# A helical minibinder against a mannose-6-phosphate isomerase type II C-terminal domain protein

The surface covered by the binder is mostly β-strand, with a few loops at its borders. It offers exposed aromatic and aliphatic side chains, some charged groups, and stretches of backbone open to hydrogen bonding. It belongs to a bacterial mannose-6-phosphate isomerase type II C-terminal domain-containing protein, and the binder is a 70-residue miniprotein with three helices.

Target sequence: MMNKIQKPWGHEEIWAQTSNYVGKILVINKGHQLSYQYHQKKEETILVLEGLLEVEFEKSGKREKKILKPGNTFHNPPLQKHRFTALENCRLVEVSTPHLDDVIRLEDNYGRTAE

Starting binder sequence: SEAEIIAMMGALAQDPDSTFGREALRRMFRLMRRLGRMDPDDPAYRSILRELYRLYERFRAAAIEALRSQ

Computed backbone of the complex, before any changes:
Amino acid sequence: MMNKIQKPWGHEEIWAQTSNYVGKILVINKGHQLSYQYHQKKEETILVLEGLLEVEFEKSGKREKKILKPGNTFHNPPLQKHRFTALENCRLVEVSTPHLDDVIRLEDNYGRTAE
Amino acid sequence: SEAEIIAMMGALAQDPDSTFGREALRRMFRLMRRLGRMDPDDPAYRSILRELYRLYERFRAAAIEALRSQ
Repeated sequence: MMNKIQKPWGHEEIWAQTSNYVGKILVINKGHQLSYQYHQKKEETILVLEGLLEVEFEKSGKREKKILKPGNTFHNPPLQKHRFTALENCRLVEVSTPHLDDVIRLEDNYGRTAE
Repeated sequence: SEAEIIAMMGALAQDPDSTFGREALRRMFRLMRRLGRMDPDDPAYRSILRELYRLYERFRAAAIEALRSQ
């Protein structure tokens, strides 16, 4: 069974799911972004396969930005505030702990308020 | 199509008879976590990234072959 999840910014495809980890592909359309968010328990790492990705994140109480190219990675431990923005059409691989619904959205351009 | 290949990768990763899929996923997870925690200027970064891409391509190729066998 393929788990394809439509999002306002593109879509996710779950390609692996076990009791210990989850593997996803994230497809983010150019000019779109995920929410500025964090996870309470979920740990994740992403790898850029295609595109040019801007990552906003909190470091030492300040919001910083970083540009990732194909081959670059970014690690989000629990409580790390972060946001992904596609400067070009992006395809990412994500691996994570199996906390699929663990998201706290702080800012969202698509009207998905904090739940 | 790319969507079909990714779906087949997922199926292979969960197939109890496919040790390749499970081991590939486990190793990809470890390598990505390691890359995410290391300085991109670390001499080992490129070699680990190369191993990760090689593993991904082998996994993708297995999915393509499985689709052709259907």

All structures and outcomes here are computed predictions rather than measurements, and real binding may differ.

In the starting model, helix 1 lies by the target's Trp15. Helix 2 runs from the target's Tyr21 across Val95, Val93 and Leu47 toward Glu43 and Thr73, and helix 3 reaches the target's Gly71. Each step applies one or more mutations to the working design, meaning the best design so far, and is compared with it.

## Step 1: F29Q

With F29Q, predicted affinity decreases. The binder's Phe29, on helix 2, rests against the target's Tyr21, Val95 and Ser96, and with glutamine there the model finds no reliable placement for the binder. A polar amide is probably a poor substitute for a phenyl ring between aromatic and aliphatic neighbours.

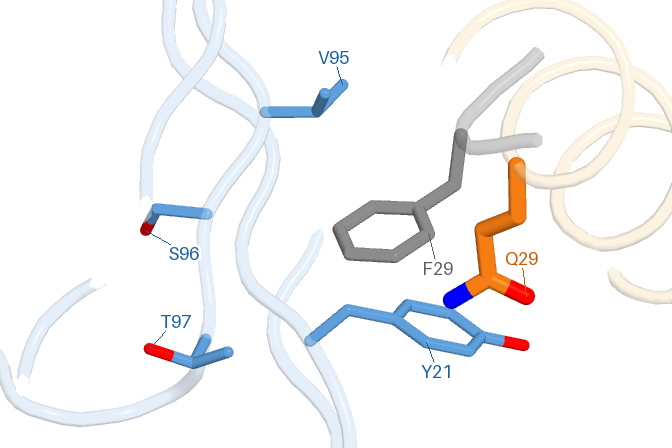
F29Q laid onto the earlier design's pose near target Tyr21, Val95, Ser96 and Thr97, with the old side chain gray, the new one orange and the target's residues blue. Only one of the repeated predictions is pictured each time, with dashes for its possible hydrogen bonds; the text goes by what most predictions agree on, which may be fewer bonds.

## Step 2: L25K and L49K

The pair L25K and L49K comes out behind in the prediction. Binder Leu25, on helix 2, touches the target's Trp15, Ala16 and Tyr21, while binder Leu49, on helix 3, meets target Gly71. The variant's pose is uncertain. Each lysine brings a long, charged side chain to an uncharged spot, and either could be responsible.

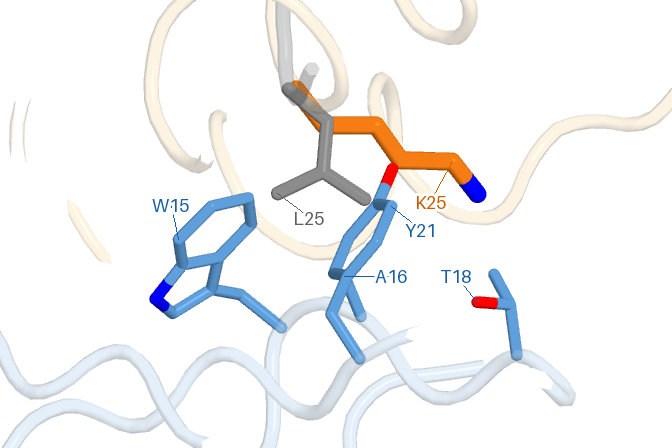
L25K beside the target's Trp15, Ala16, Thr18 and Tyr21.

## Step 3: M28K and L35I

Carrying M28K and L35I, the binder is less likely to bind, by the model. On helix 2, Met28 leans on the target's Trp15, and Leu35 both touches target Thr73 and hydrogen bonds to it through the backbone. The variant cannot be placed with confidence. Lysine may bury a charge beside the indole, or β-branched isoleucine may disturb the helix, but the two effects are not separated.

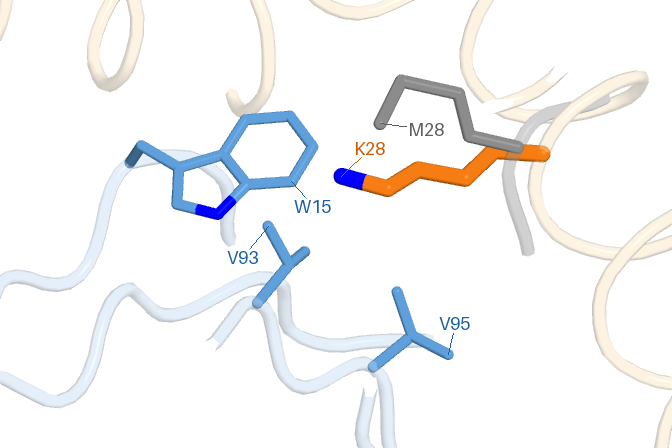
M28K superimposed on the earlier design's pose, with target Trp15, Val93 and Val95.

## Step 4: Y56H

The modelled interface deteriorates with Y56H. The binder's Tyr56, on helix 3, only grazes the target's Leu49, yet histidine leaves the binder without a dependable pose. So light a contact does not explain the result.

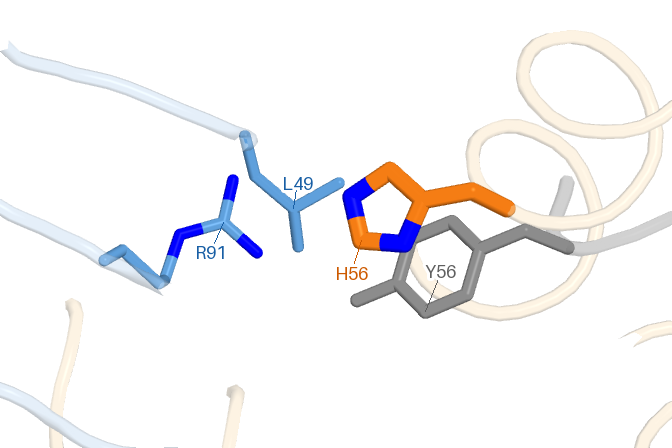
Y56H near the target's Leu49 and Arg91.

## Step 5: L49M

L49M lowers predicted affinity. Binder Leu49 sits against the target's Gly71, and the methionine variant has no well-defined docking. Both side chains are nonpolar, so shape may be what matters: a compact, branched leucine could settle against the target's backbone more readily than a flexible methionine.

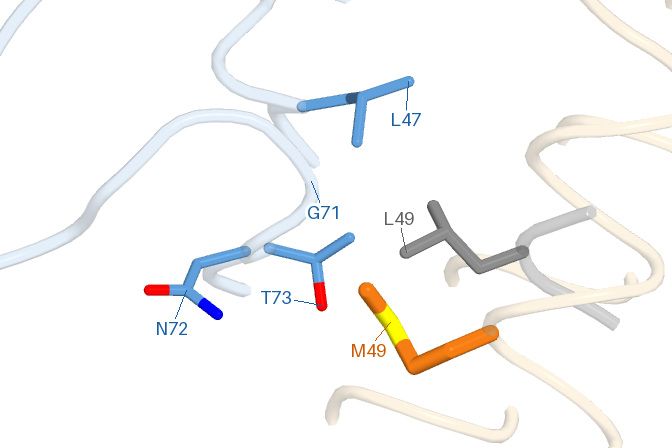
L49M with target Leu47, Gly71, Asn72 and Thr73.

## Step 6: Y45F and Y53I

Together, Y45F and Y53I make binding less likely, by the model. Both tyrosines are on the binder's helix 3. Tyr45 hydrogen bonds to the backbone of target Gly71 and Thr73 and to the Thr73 side chain, while Tyr53 lies against Gly71 and bonds to its backbone. Neither replacement has a hydroxyl, which plausibly explains why the pose becomes unreliable, though the share of each is unknown.

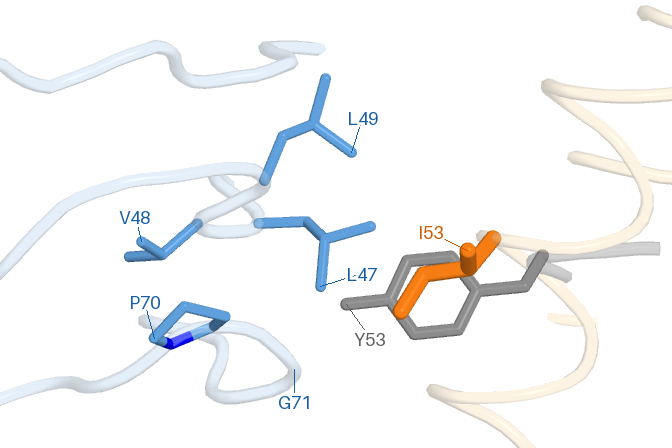
Y53I overlaid on the earlier design's pose, by the target's Leu47, Val48, Leu49, Pro70 and Gly71.

## Step 7: A11R

A11R leaves predicted affinity essentially unchanged. Neither alanine nor arginine at this helix 1 position keeps a steady contact with the target. Nearby, binder Ile6 loses its contact with target Glu13, binder Ala7 leaves target Met2, and the backbone hydrogen bond from binder Gly10 to target Trp15 disappears. These losses carry no evident net cost, but with no gain either, the starting sequence remains the working design.

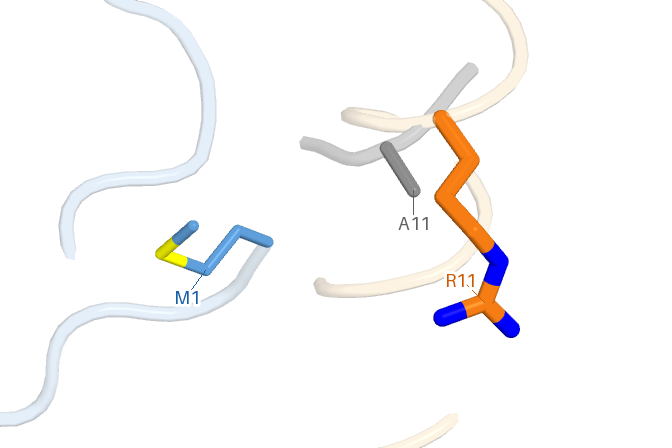
A11R and the target's Met1.

## Step 8: M32D

M32D comes out behind in the prediction. Binder Met32, in the middle of helix 2, nestles among the target's Thr45, Ile46, Leu47, Val93 and Val95. With aspartate, the model cannot settle on a pose. A short carboxylate would leave this largely nonpolar patch unfilled and be costly to strip of water, which is the likely reason.

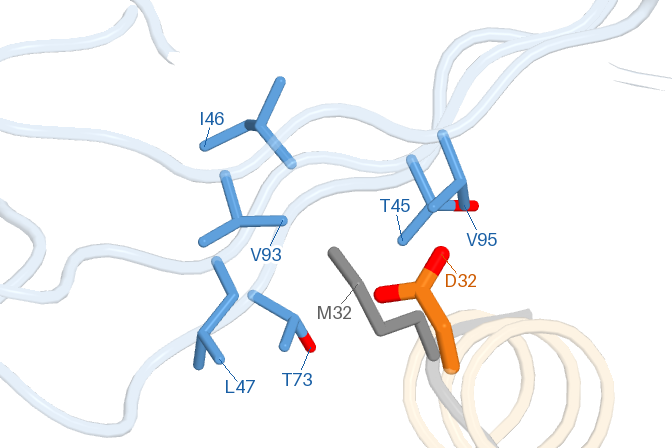
M32D set onto the earlier design's pose, among target Thr45, Ile46, Leu47, Thr73, Val93 and Val95.

## Step 9: L25G

With L25G, predicted affinity increases greatly. The binder gives up the leucine's contacts with target Trp15, Ala16 and Tyr21, and Gly25 instead forms a backbone hydrogen bond to Tyr21. The neighbouring binder Arg26 gains a backbone bond to the same tyrosine, while binder Leu52 loses its contact with target Leu47.

Glycine usually costs a helix some stability, but here the absence of a side chain seems to let the backbone approach Tyr21. On that reading, leucine was in the way despite its contacts, and the lysine of step 2 would have been too. This variant becomes the working design.

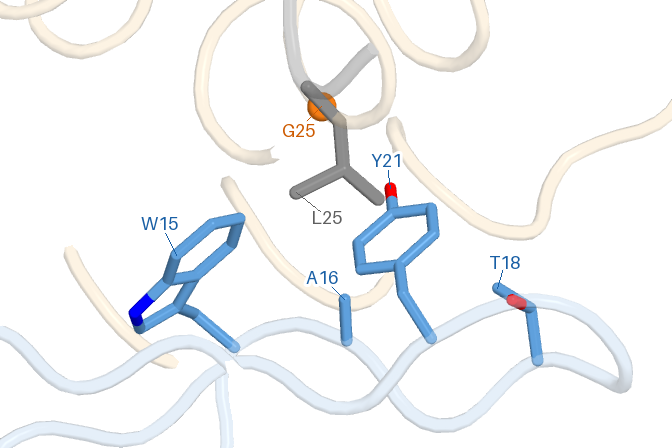
L25G next to the target's Trp15, Ala16, Thr18 and Tyr21.

## Step 10: M28R, F29Y, M32Q and R33A

The modelled interface deteriorates sharply under M28R, F29Y, M32Q and R33A. Along helix 2, Met28 had covered target Trp15, Phe29 had met Tyr21, Val95 and Ser96, Met32 had filled the patch around Val93, and Arg33 had formed a salt bridge with Glu43. No trustworthy pose remains. Making the helix's nonpolar face more polar is a likely cause, although no single mutation can be blamed.

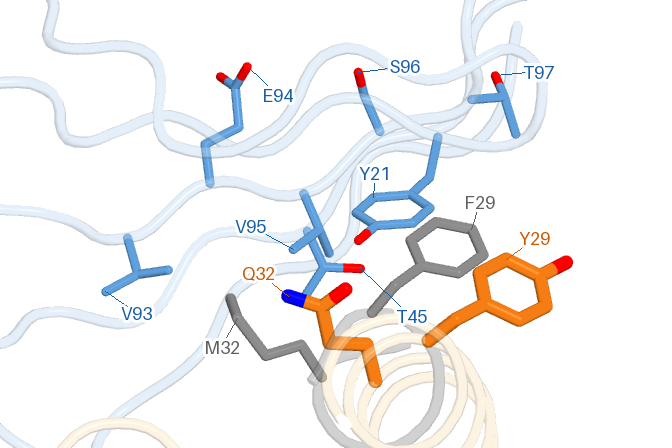
M32Q and F29Y laid onto the earlier design's pose, with target Tyr21, Thr45, Val93, Val95 and Ser96.

## Step 11: M32G and Y45L

A binder with M32G and Y45L is far less likely to bind, by the model. Glycine removes the side chain that lay over the target's Thr45, Ile46, Leu47, Val93 and Val95, and leucine cannot reproduce binder Tyr45's hydrogen bonds to target Gly71 and Thr73. The docking becomes uncertain. Unlike at position 25, glycine here probably just leaves a hollow, though the missing hydroxyl may matter as much.

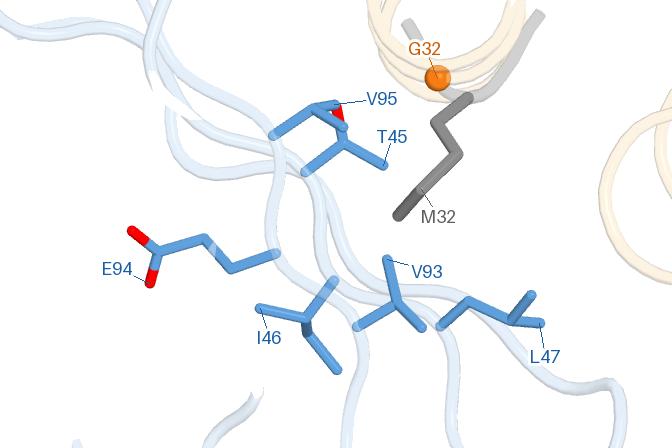
M32G by the target's Thr45, Ile46, Leu47, Val93 and Val95.

## Step 12: R33Q and Y56R

R33Q with Y56R comes out ahead in the prediction. On helix 2, the salt bridge from Arg33 to target Glu43 gives way to a glutamine that only brushes Glu43 and Thr45. On helix 3, Tyr56, by now resting on target Leu49, gives way to an arginine close to the like-charged target Arg91.

Neither change looks favorable in itself, so the local contacts do not explain the gain. Elsewhere, binder Ala13 now touches target Ala16 and binder Leu49 reaches target Leu47, which may reflect a better seating of the whole bundle. Both mutations are carried forward.

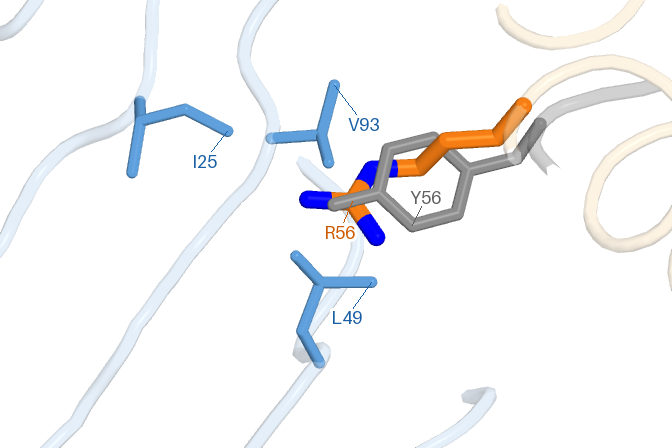
Y56R with the target's Ile25, Leu49 and Val93.

## Step 13: A3L, M9I, M28A and R37T

Predicted affinity decreases steeply with A3L, M9I, M28A and R37T. In the working design, binder Ala3 skims target Asn3 and Glu13, binder Met9 and Met28 both touch target Trp15, and binder Arg37 pairs with Glu43 while lying against His75. The variant lacks a reliable pose. Thinner coverage of Trp15, loss of the remaining salt bridge to Glu43 and extra bulk on helix 1 could each contribute.

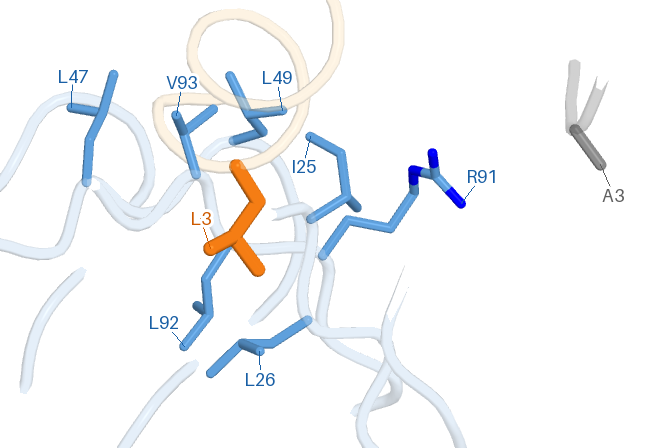
A3L superimposed on the earlier design's pose, near target Ile25, Leu47, Leu49, Arg91 and Val93.

## Step 14: E2D, A7I, F29A and L52M

The combination of E2D, A7I, F29A and L52M falls far behind in the prediction. Binder Glu2 had a salt bridge with target Arg91, and Phe29 lay against Tyr21, Val95 and Ser96. Binder Ala7 made only glancing contact with target Met1 and Asn3, as did Leu52 with target Leu47. The model no longer places the binder with any certainty. Given step 1, the loss of the phenyl ring is a natural suspect, but it is not isolated here.

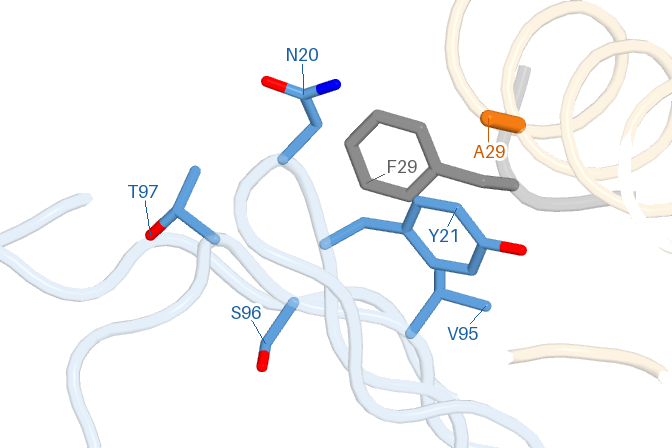
F29A overlaid on the earlier design's pose, with target Asn20, Tyr21, Val95, Ser96 and Thr97.

## Step 15: E4V, M8A, A11R and R26E

The modelled interface improves with E4V, M8A, A11R and R26E. Positions 4, 8 and 11 on helix 1 have no steady contact with the target before or after. Binder Glu26 keeps the backbone hydrogen bond that arginine made to target Tyr21, consistent with a bond that needs no particular side chain. Binder Glu2 loses its salt bridge with target Arg91.

The contacts offer no clear reason for the improvement, and A11R alone was neutral on the starting sequence. An effect on the binder's own fold or charge distribution is possible. All four mutations enter the working design.

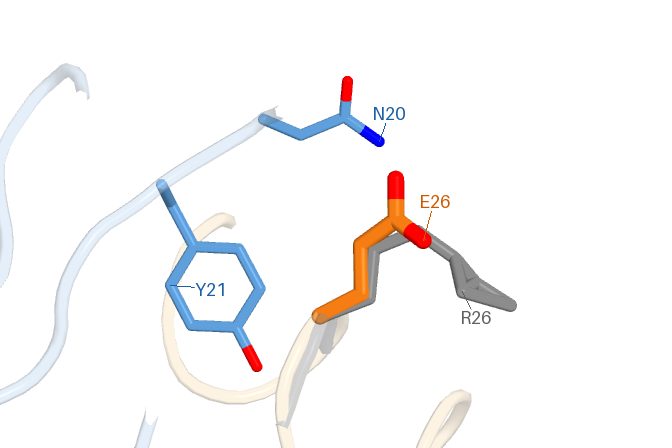
R26E beside the target's Asn20 and Tyr21.

## Step 16: R56L

R56L makes the binder less likely to bind, by the model. Leucine removes the like charge near target Arg91 but makes only faint contact with target Leu49, and binder Leu35 loses its backbone hydrogen bond to target Thr73. Relieving an apparent repulsion therefore does not help. Histidine and leucine are both shorter than the residues they replaced at position 56, so reach may count for more than charge, though this is tentative.

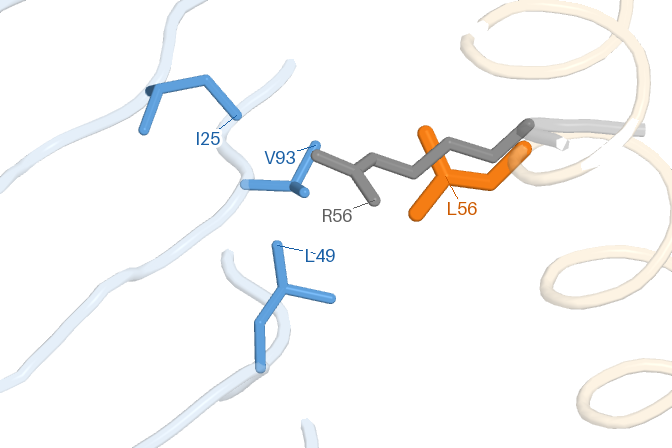
R56L near target Ile25, Leu49 and Val93.

## Step 17: E26I and F29Q

With E26I and F29Q, predicted affinity drops heavily. Binder Glu26 had bonded through its backbone to target Tyr21, and Phe29 had rested on that tyrosine, Val95 and Ser96. The variant's placement is doubtful. F29Q was already unfavorable alone and may account for much of this, so little can be concluded about isoleucine at position 26.

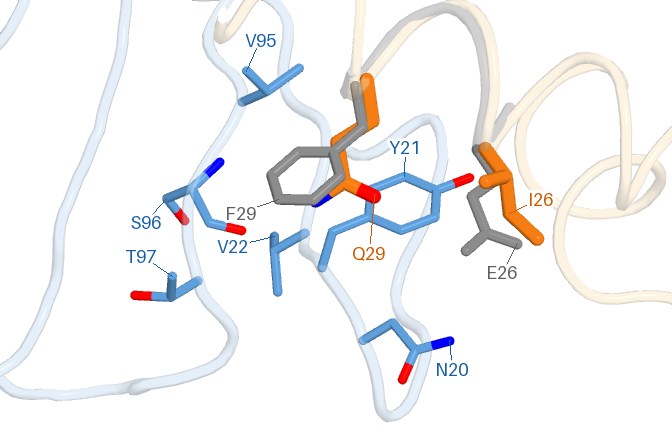
F29Q and E26I set onto the earlier design's pose, with target Asn20, Tyr21, Val95 and Ser96.

## Step 18: A7Y and M28Y

A7Y and M28Y cause the modelled interface to deteriorate severely. Binder Ala7 had just reached target Asn3, and binder Met28 had lain against target Trp15. With tyrosines at both positions, no convincing pose emerges. A rigid ring may fit beside the indole less easily than a pliable methionine, or the added bulk at position 7 may push helix 1 away.

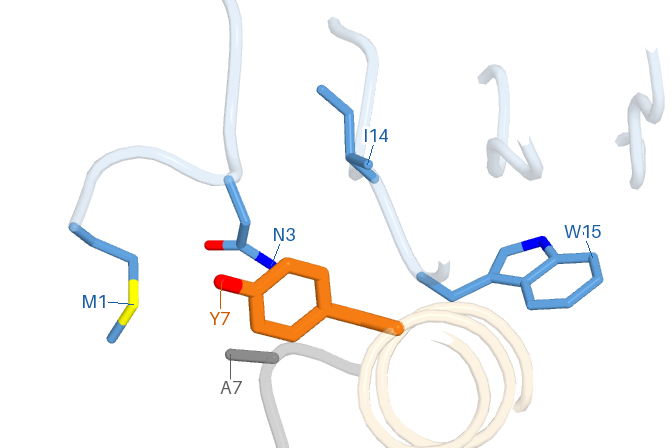
A7Y laid onto the earlier design's pose, by the target's Met1, Asn3, Ile14 and Trp15.

## Step 19: Q14S and G25L

The variant with Q14S and G25L comes out far behind in the prediction. Binder Gln14 had touched target Gln17, and binder Gly25 had hydrogen bonded through its backbone to target Tyr21. The model loses confidence in the pose. Restoring leucine reverses the mutation of step 9, so the result fits the idea that position 25 has little room, although the shorter serine may also contribute.

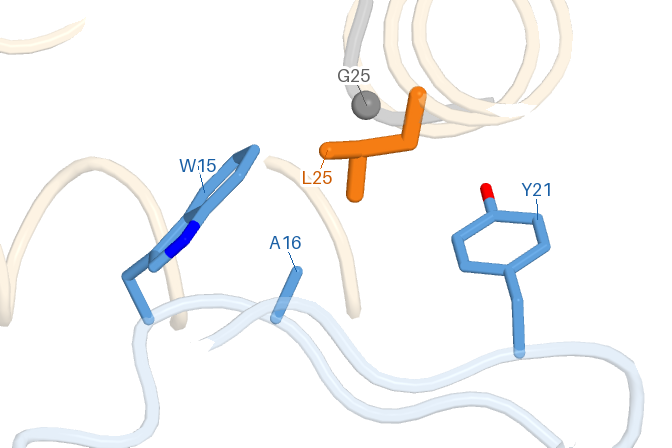
G25L with the target's Trp15, Ala16 and Tyr21.

## The final design

The best design overall is the one from step 15, carrying E4V, M8A, A11R, L25G, R26E, R33Q and Y56R. It comes out far ahead of the start in the prediction, and its modelled interface is confident.

Final binder sequence: SEAVIIAAMGRLAQDPDSTFGREAGERMFRLMQRLGRMDPDDPAYRSILRELYRLRERFRAAAIEALRSQ

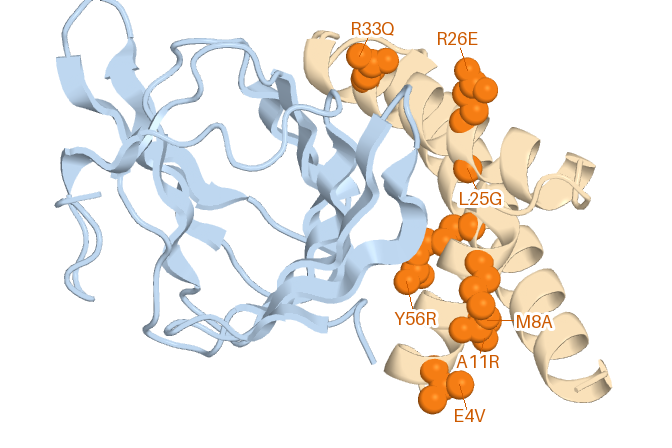
The whole final complex, with the target pale blue, the binder pale orange and the side chains that differ from the start as orange spheres.

## What the predictions favor on this target

The predictions favor a helix that lies close to the target's strands, with nonpolar side chains at its centre. Binder Phe29 covers target Tyr21, Val95 and Ser96, and binder Met32 fills the patch formed by Thr45, Ile46, Leu47, Val93 and Val95. Glutamine at 29 and aspartate at 32 each lower predicted affinity on their own. Glycine at binder position 25 gives the clearest single gain, apparently by letting the backbone at 25 and 26 bond to target Tyr21.

The target's Trp15 is surrounded by binder Ile6, Met28 and Phe59 and makes a backbone hydrogen bond with binder Gly10. At the other end of the site, the model favors keeping the hydroxyl of binder Tyr45 for target Gly71 and Thr73, leucine at 49 against Leu47 and Gly71, leucine at 35 by Thr73, and arginine at 37 for Glu43 and His75. Support for Met28, Leu35, Arg37 and Tyr45 is less direct, since each was changed only alongside other mutations.

Charge pairing at the rim is a weaker guide. The salt bridges from binder positions 2 and 33 are both lost in steps that improve the prediction, and arginine at 56 is preferred to leucine despite the nearby target Arg91. What the predictions chiefly advise against is bulk at position 25, polar or very small side chains at 29 and 32, and disturbing the residues that face the target's Gly71.